# Fitting helices to a UbiC transcription regulator-associated domain

How can a small helical protein cover a surface that is both oily and charged? On this UbiC transcription regulator-associated domain-containing protein from Actinomycetes, leucine, isoleucine and tyrosine side chains share a set of strands with several arginines. A partner has to shield the nonpolar groups from water without stranding the charges.

Target sequence: MLERRRRAADATEAERLALCPGDPVLSVLRLRSLDGEPVVLERAVYAGWIAPAVERIARDCESITQALHENVGLVLAYGEHLIDAVAAGVEDSRLLVVRRGGPLLRRRRIVTTHEGRPVEWSDDRYRAGSVTFSVRDSVDADPLVRQVGDLRSTS

Starting design, an 88-residue minibinder: SEEERERRRRQALRYLELALSMVEGFMEYLERGGGDEEEFMRMAQALLFLAQDIADEASYAGVSPEDVREVFEEALIEILERAERSSQ

Structure prediction before any mutation:
Amino acid sequence: MLERRRRAADATEAERLALCPGDPVLSVLRLRSLDGEPVVLERAVYAGWIAPAVERIARDCESITQALHENVGLVLAYGEHLIDAVAAGVEDSRLLVVRRGGPLLRRRRIVTTHEGRPVEWSDDRYRAGSVTFSVRDSVDADPLVRQVGDLRSTS
Amino acid sequence: SEEERERRRRQALRYLELALSMVEGFMEYLERGGGDEEEFMRMAQALLFLAQDIADEASYAGVSPEDVREVFEEALIEILERAERSSQ
Repeated sequence: MLERRRRAADATEAERLALCPGDPVLSVLRLRSLDGEPVVLERAVYAGWIAPAVERIARDCESITQALHENVGLVLAYGEHLIDAVAAGVEDSRLLVVRRGGPLLRRRRIVTTHEGRPVEWSDDRYRAGSVTFSVRDSVDADPLVRQVGDLRSTS
Repeated sequence: SEEERERRRRQALRYLELALSMVEGFMEYLERGGGDEEEFMRMAQALLFLAQDIADEASYAGVSPEDVREVFEEALIEILERAERSSQ
């Protein structure tokens, strides 16, 4: 976890989280790596009512969603997901180690309780690692398992 | 219950919509001159990471991760077949 900060919601965050503009939120910035190479930059915003529970989660936790489920008994649901391609901005370029303007896969999502109460609004940016592989049509038991084996061979 | 079946139907439709959105987003990348074959294949790898994250998240929400993976694998295969045709 790179950063965790309480701040005021902007207009978009307030709309997504069913808050008023200026209401408190918890901003979390995380960088996930594979084999020491950055692959995902996560920008999550949590509604203020869940912020204390998020703040109790260890900074090196692999999944905040899993930790919320386990520690608070919160049953989470997906809201809307938006998937597109975006050009890497300045912060993206610095943290993901990609050229500015280079392509990233972006996932924006809303996470709610099962009753529909907003919990998290996030913007996650994905880049491929330096390891190259191919996915083929299924020809045997599991092409992804075969490709993972190939990656291990080359490392 | 009828309410639970309706909830599961809505979740299934939501995951199908996400898979279609993934295909559309990647096709927009291609139309903008989305790089050479190697960059294209690296972006397809990013789709695998995204799909794995979504499947893991589905299990925390009580949805079958296998059902989610199946839908997303079909979308990934379609995108990667597009990449192979473009390389020829």

Each effect described here is judged from a predicted complex, so structures and outcomes are computed rather than measured. Every variant is built on and compared with the incumbent, the best design so far. Substitutions are always in the binder.

## The central strands

Q: Are L18V and L47K predicted to improve binding, or are they a liability?

A: They are a large liability, and the starting design remains the incumbent. Binder L18, on helix 1, rests against target H81, and binder L47, on helix 2, against target L105. The variant cannot be placed reliably. A charge beside that oily leucine is a plausible cost, though shortening L18 may also matter.

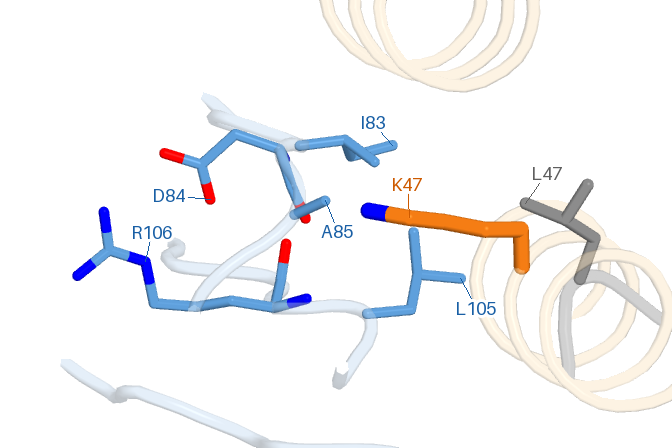
L47K overlaid on the incumbent's pose near target I83, A85 and L105, with the old side chain gray, the new one orange and target residues blue. Each close-up shows one of several predicted models, with close polar atoms joined by dashes; the text follows the consensus of the predictions, so the two can differ.

Q: How is the predicted favourability of binding affected by S21A, F49L and Y60L?

A: It is essentially unaffected, so the incumbent stays. Binder position 21 grazes target I83 either way. In a shifted pose, binder L49 keeps target V39 and Y126 but trades L34 for F133. Binder L60 still touches target Q66, without the tyrosine's hydrogen bond or its contacts with S63 and T65. Neither aromatic ring appears essential.

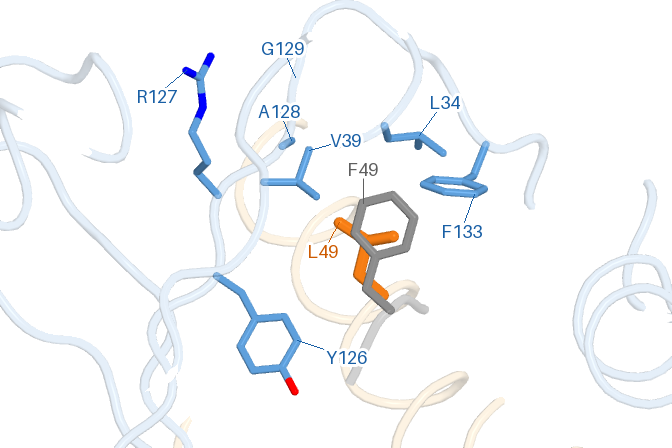
F49L with target L34, V39, Y126 and F133.

Q: If the binder carried M22L, M43I and I54E, would its predicted binding get stronger?

A: No, it would weaken sharply, and the variant is dropped. In the incumbent, M22 meets target I83, M43 lies across target P103, L104 and L105, and I54 leans on target R107. No dependable arrangement emerges afterwards. Branched side chains may fit less well than flexible methionines, but the glutamate could also be responsible.

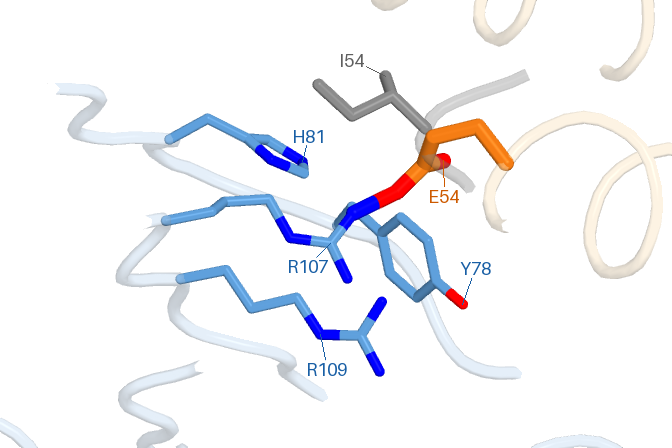
I54E with target Y78, H81, R107 and R109.

## Around the target's Y78 and its neighbouring arginines

Q: Do R14E, L47D and E57R improve modelled binding, or are they a liability?

A: They are a severe liability and are discarded. Binder R14 hydrogen-bonds to the backbone of target Y78, while binder E57 forms salt bridges with target R107 and R109. Both charges are reversed, and another is introduced where L47 meets target L105. Any of these could explain why the complex becomes uncertain.

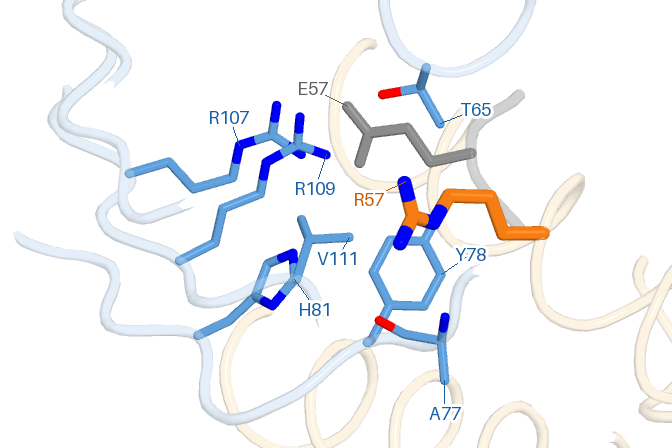
E57R overlaid on the incumbent's pose near target Y78, R107 and R109.

Q: What happens to the computed favourability of binding with L18A, R32S and E57L?

A: It falls steeply, leaving the incumbent in place. Alanine offers less surface to target H81, serine lacks the reach with which binder R32 hydrogen-bonds to the backbone of target A85, and leucine cannot form E57's salt bridges. With no trustworthy pose, these possible costs cannot be separated.

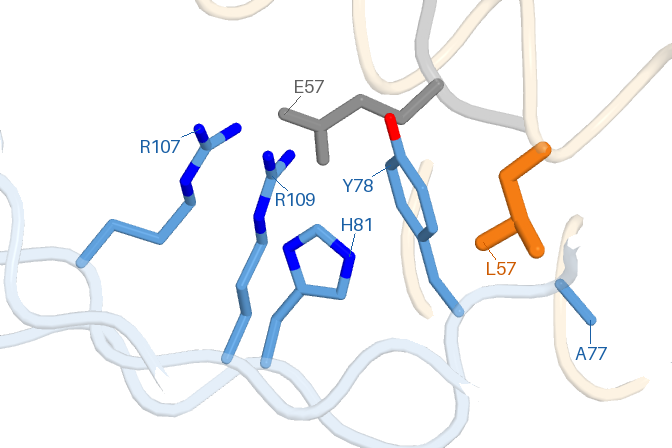
E57L with target Y78, R107 and R109.

Q: With R14L and Y60L, would the binder be expected to hold more tightly?

A: No, binding would stay about the same, and neither is kept. Binder L14 only brushes target Y78, losing the backbone hydrogen bond. Binder L60 lies against target T65 and Q66, also without a hydrogen bond. Both bonds look dispensable, perhaps because water can replace them.

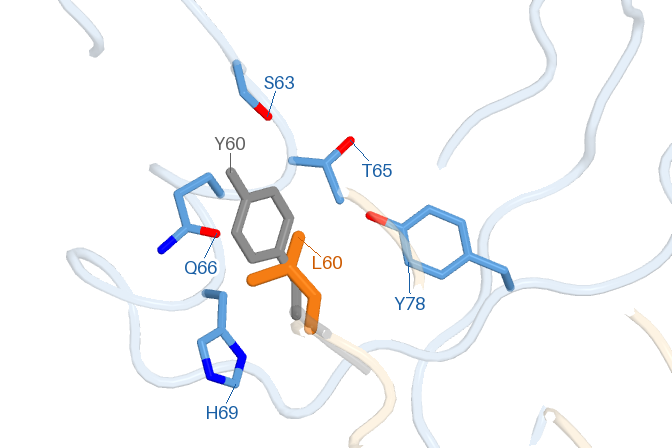
Y60L with target S63, T65 and Q66.

Q: Are R14F, M43F and E57D expected to help binding, or to hinder it?

A: They hinder it greatly, and the incumbent stands. The binder finds no convincing position. Rigid rings replace R14 beside target Y78 and M43 over target P103 to L105. Aspartate keeps E57's charge but is one carbon shorter, so it may struggle to reach target R107 and R109.

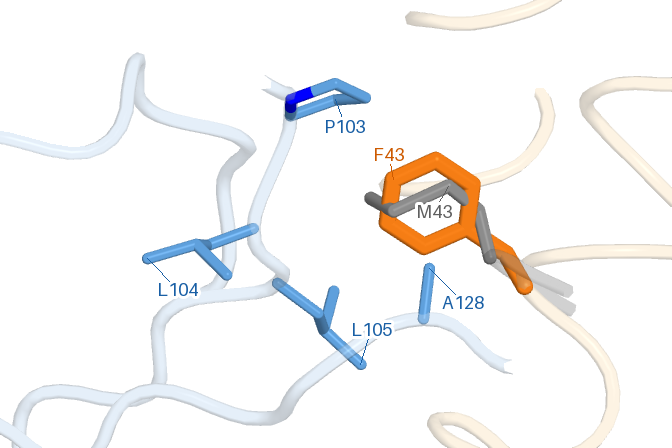
M43F with target P103, L104 and L105.

## The target's P103 to L105 patch and the surrounding face

Q: How does the predicted favourability of binding respond to Y15L, E39R and M43W?

A: It drops a long way, so all three are set aside. Binder Y15 originally touches target Y78, and binder E39 and M43 both touch target P103. The new contacts are uncertain. Tryptophan may crowd the patch, and arginine may be repelled by nearby target R99.

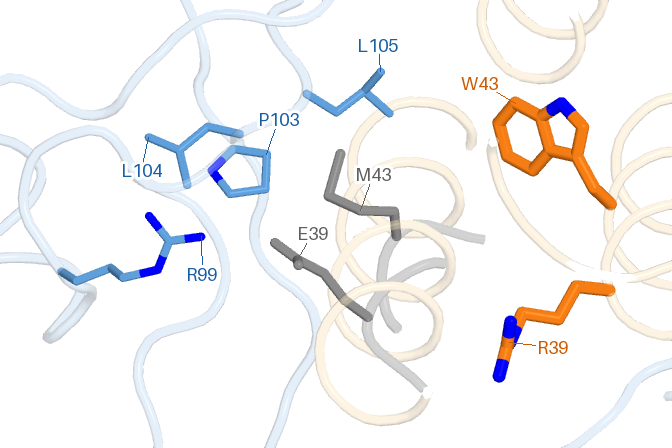
M43W and E39R overlaid on the incumbent's pose near target R99, P103, L104 and L105.

Q: If the binder carried M43K and L50F, would modelled binding strengthen?

A: No, it would be much weaker, and the incumbent is retained. Lysine resembles methionine in shape but brings a charge to the oily patch at target L105. Binder L50 sits among target I83, R107 and Y126, where a ring may be too bulky. Without a credible complex, both explanations remain inferences.

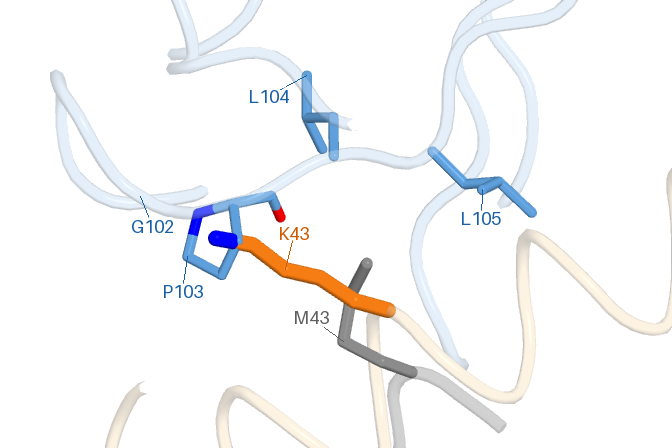
M43K overlaid on the incumbent's pose near target P103, L104 and L105.

Q: Do S21E and E57A improve predicted binding, or count against it?

A: They count heavily against it and are rejected. The docking becomes unreliable. Glutamate puts a charge where binder S21 skims nonpolar target I83, while alanine removes the binder's partner for target R107 and R109. Either could deter binding.

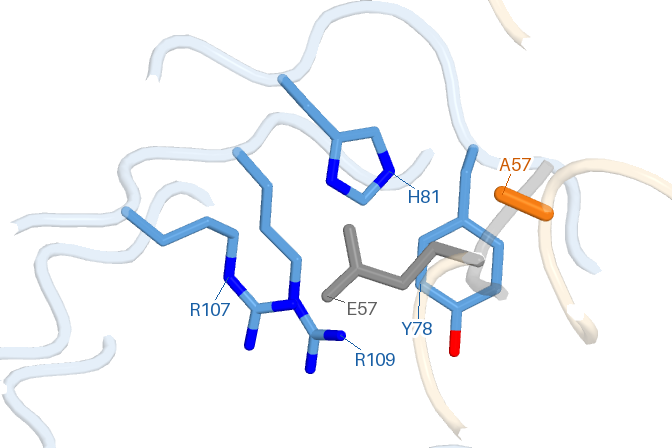
E57A with target Y78, R107 and R109.

Q: How do G25S, R32Q and M43A affect the computed favourability of binding?

A: It goes far down, and the incumbent holds. Binder G25 passes close to target I83, D84 and A85, possibly leaving little room for serine. Glutamine may not reproduce binder R32's bond to target A85, and alanine would leave much of target P103 to L105 uncovered. No pose is firm enough to distinguish these ideas.

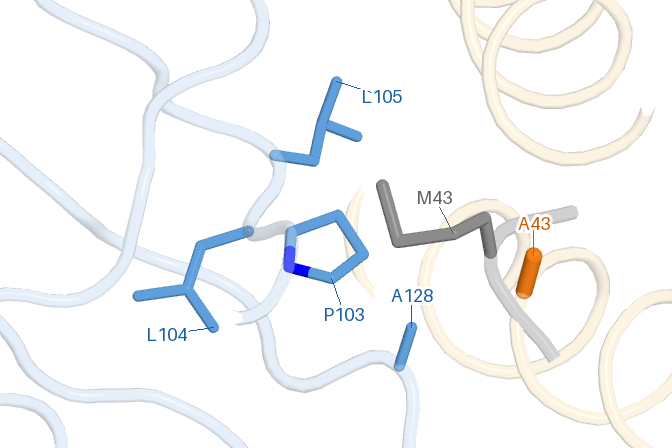
M43A with target P103, L104 and L105.

Q: Would L18F, E39M and E73N make predicted binding stronger?

A: No, it would weaken, so they go no further. Binder F18 still meets target H81 and binder M39 still meets target P103, while position 73, on helix 3, loses a faint touch on target L144. As the pose shifts, binder L80 gains target F133 and binder I54 leaves target R107. These contacts do not clearly explain the decline.

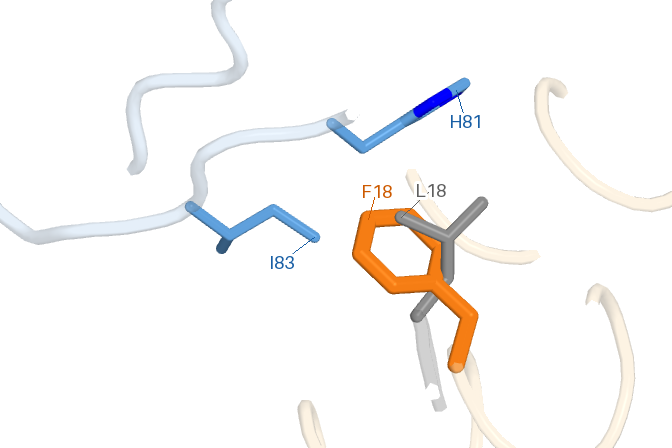
L18F with target H81 and I83.

Q: Are E57R and A61V an asset to modelled binding, or a liability?

A: They are a major liability, and the incumbent is unchanged. No well-defined complex is predicted. Arginine would face target R107 and R109, and valine adds bulk where binder A61 grazes target L76 and A77. Every replacement of E57 so far accompanies a large loss, suggesting that both its charge and its length matter, although it is never changed alone.

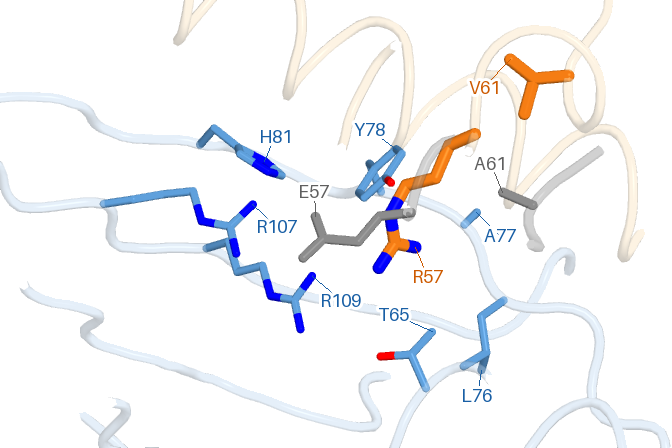
E57R and A61V overlaid on the incumbent's pose near target L76, A77, R107 and R109.

## The flanks of the interface

Q: How is the expected favourability of binding affected by Y29F and F49L?

A: It goes up, and this variant becomes the incumbent. Binder position 29 sheds its hydroxyl and stays against target P103, which may prefer a wholly nonpolar ring. Binder L49 keeps target V39 and Y126 but loses L34. F49L also appears in an earlier neutral variant, so its share of the gain is unclear.

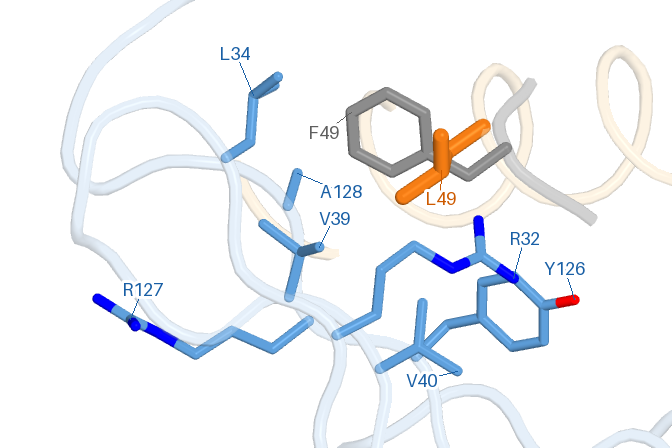
F49L with target L34, V39, V40 and Y126.

Q: If the new incumbent carried F29W, L47V and Y60L, would its predicted binding get stronger?

A: Yes, much stronger, and all three are carried forward. The broader W29 spans target A85 as well as P103. Binder V47 maintains a nonpolar contact with target L105, and binder L60 touches target T65 and Q66 without tyrosine's hydrogen bond. Elsewhere, binder L18 gains target L82 and binder F72 gains target I83, while binder S21 and L48 each lose a contact. Y60L appears in two neutral variants, hinting that positions 29 and 47 matter more, but nothing isolates them.

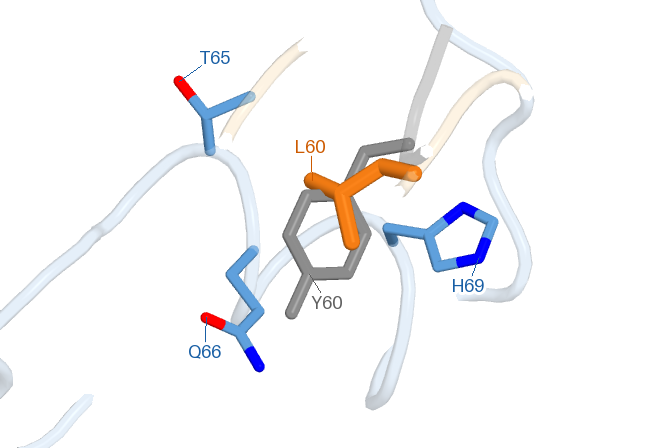
Y60L with target T65, Q66 and H69.

Q: Do R42Q and F72L improve computed binding, or are they a liability?

A: They are a large liability, and neither is adopted. Glutamine removes the like-charge pairing of binder R42 with target R127 but only skims target A128. Binder L72 gives up target I83 and merely grazes L144. The pose shifts, costing binder L18, I54 and E57 their links to target L82, R107 and Y78, respectively. The F72 ring may help seat the helices.

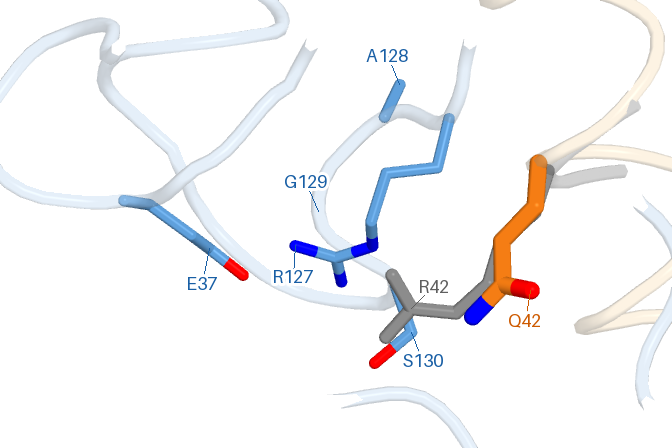
R42Q with target R127 and A128.

Q: What do R32E and F40L do to the predicted favourability of binding?

A: It goes down, so the incumbent stays. Binder position 32 loses its light touch on target A85, and binder L40 no longer holds target L144 as phenylalanine does. Contacts from binder L18 to target L82 and binder L80 to target V148 also disappear. Reduced nonpolar coverage is a plausible cause, though the charge reversal may contribute.

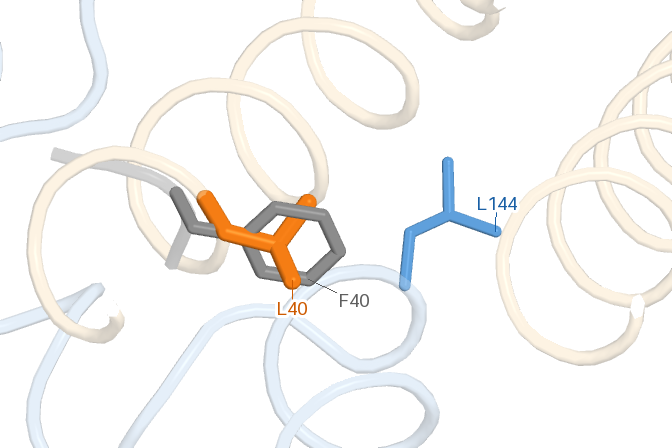
F40L with target L144.

Q: Would S21A, R42Q and M43L be expected to strengthen binding?

A: No, it would weaken, and they are not kept. Binder A21 loses light contact with target L82 and I83, and Q42 again only grazes target A128. Binder L43 covers target P103 to L105 but misses A85, which methionine reaches. In the shifted pose, binder E57 loses its hydrogen bond to target Y78. Both variants containing R42Q lose ground, so relieving that apparent repulsion is no guarantee of a gain.

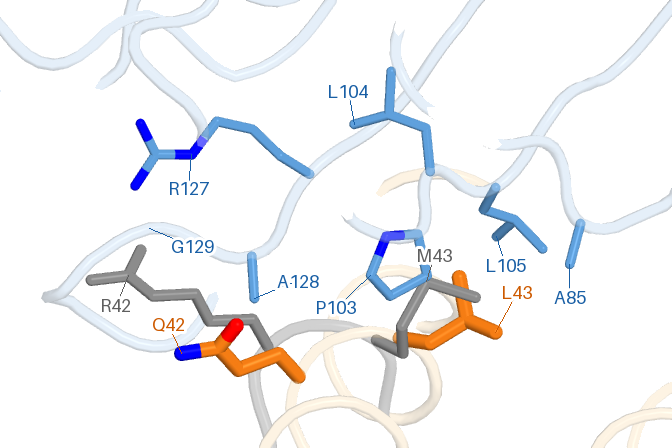
M43L and R42Q with target A85, P103, L105, R127 and A128.

## What this target wants from a binder

The best design carries Y29W, L47V, F49L and Y60L. Its interface is confidently modelled, and it is predicted to bind far better than the start.

Final sequence: SEEERERRRRQALRYLELALSMVEGFMEWLERGGGDEEEFMRMAQAVLLLAQDIADEASLAGVSPEDVREVFEEALIEILERAERSSQ

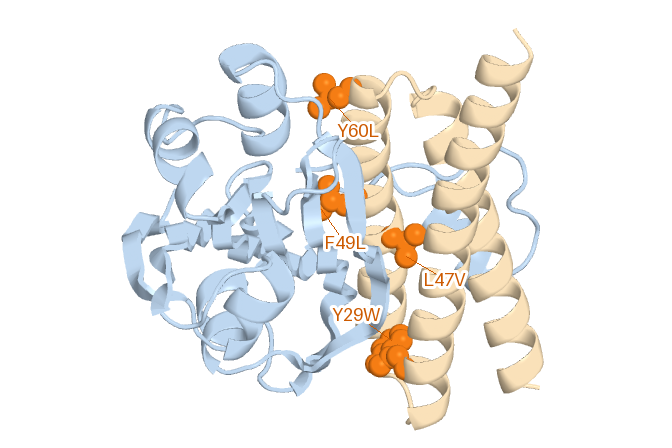
The final complex, with the target pale blue, the binder pale orange and side chains that differ from the start as orange spheres.

The predictions favor a nonpolar centre. Binder W29 offers a broad ring to target A85 and P103, and flexible M43 reaches from target A85 to L105. Binder V47, L49 and L50 supply modest aliphatic side chains around target L105, V39 and Y126. Binder L18, M22 and F72 cover the target's H81 to I83 strand, while binder F40, M41 and L80 meet the target helix running from L144 to V148.

They also favor acids facing the target's arginines: binder E57 with target R107 and R109, binder D53 with target R32, and binder E39 with target R99. Hydrogen bonds from binder positions 14 and 60 appear optional.

The predictions argue against replacing E57 or M43, putting a charge at binder position 47, or shrinking F40 or F72 to leucine. Because substitutions always come in groups, the best-supported cautions are those that recur, especially for E57 and M43.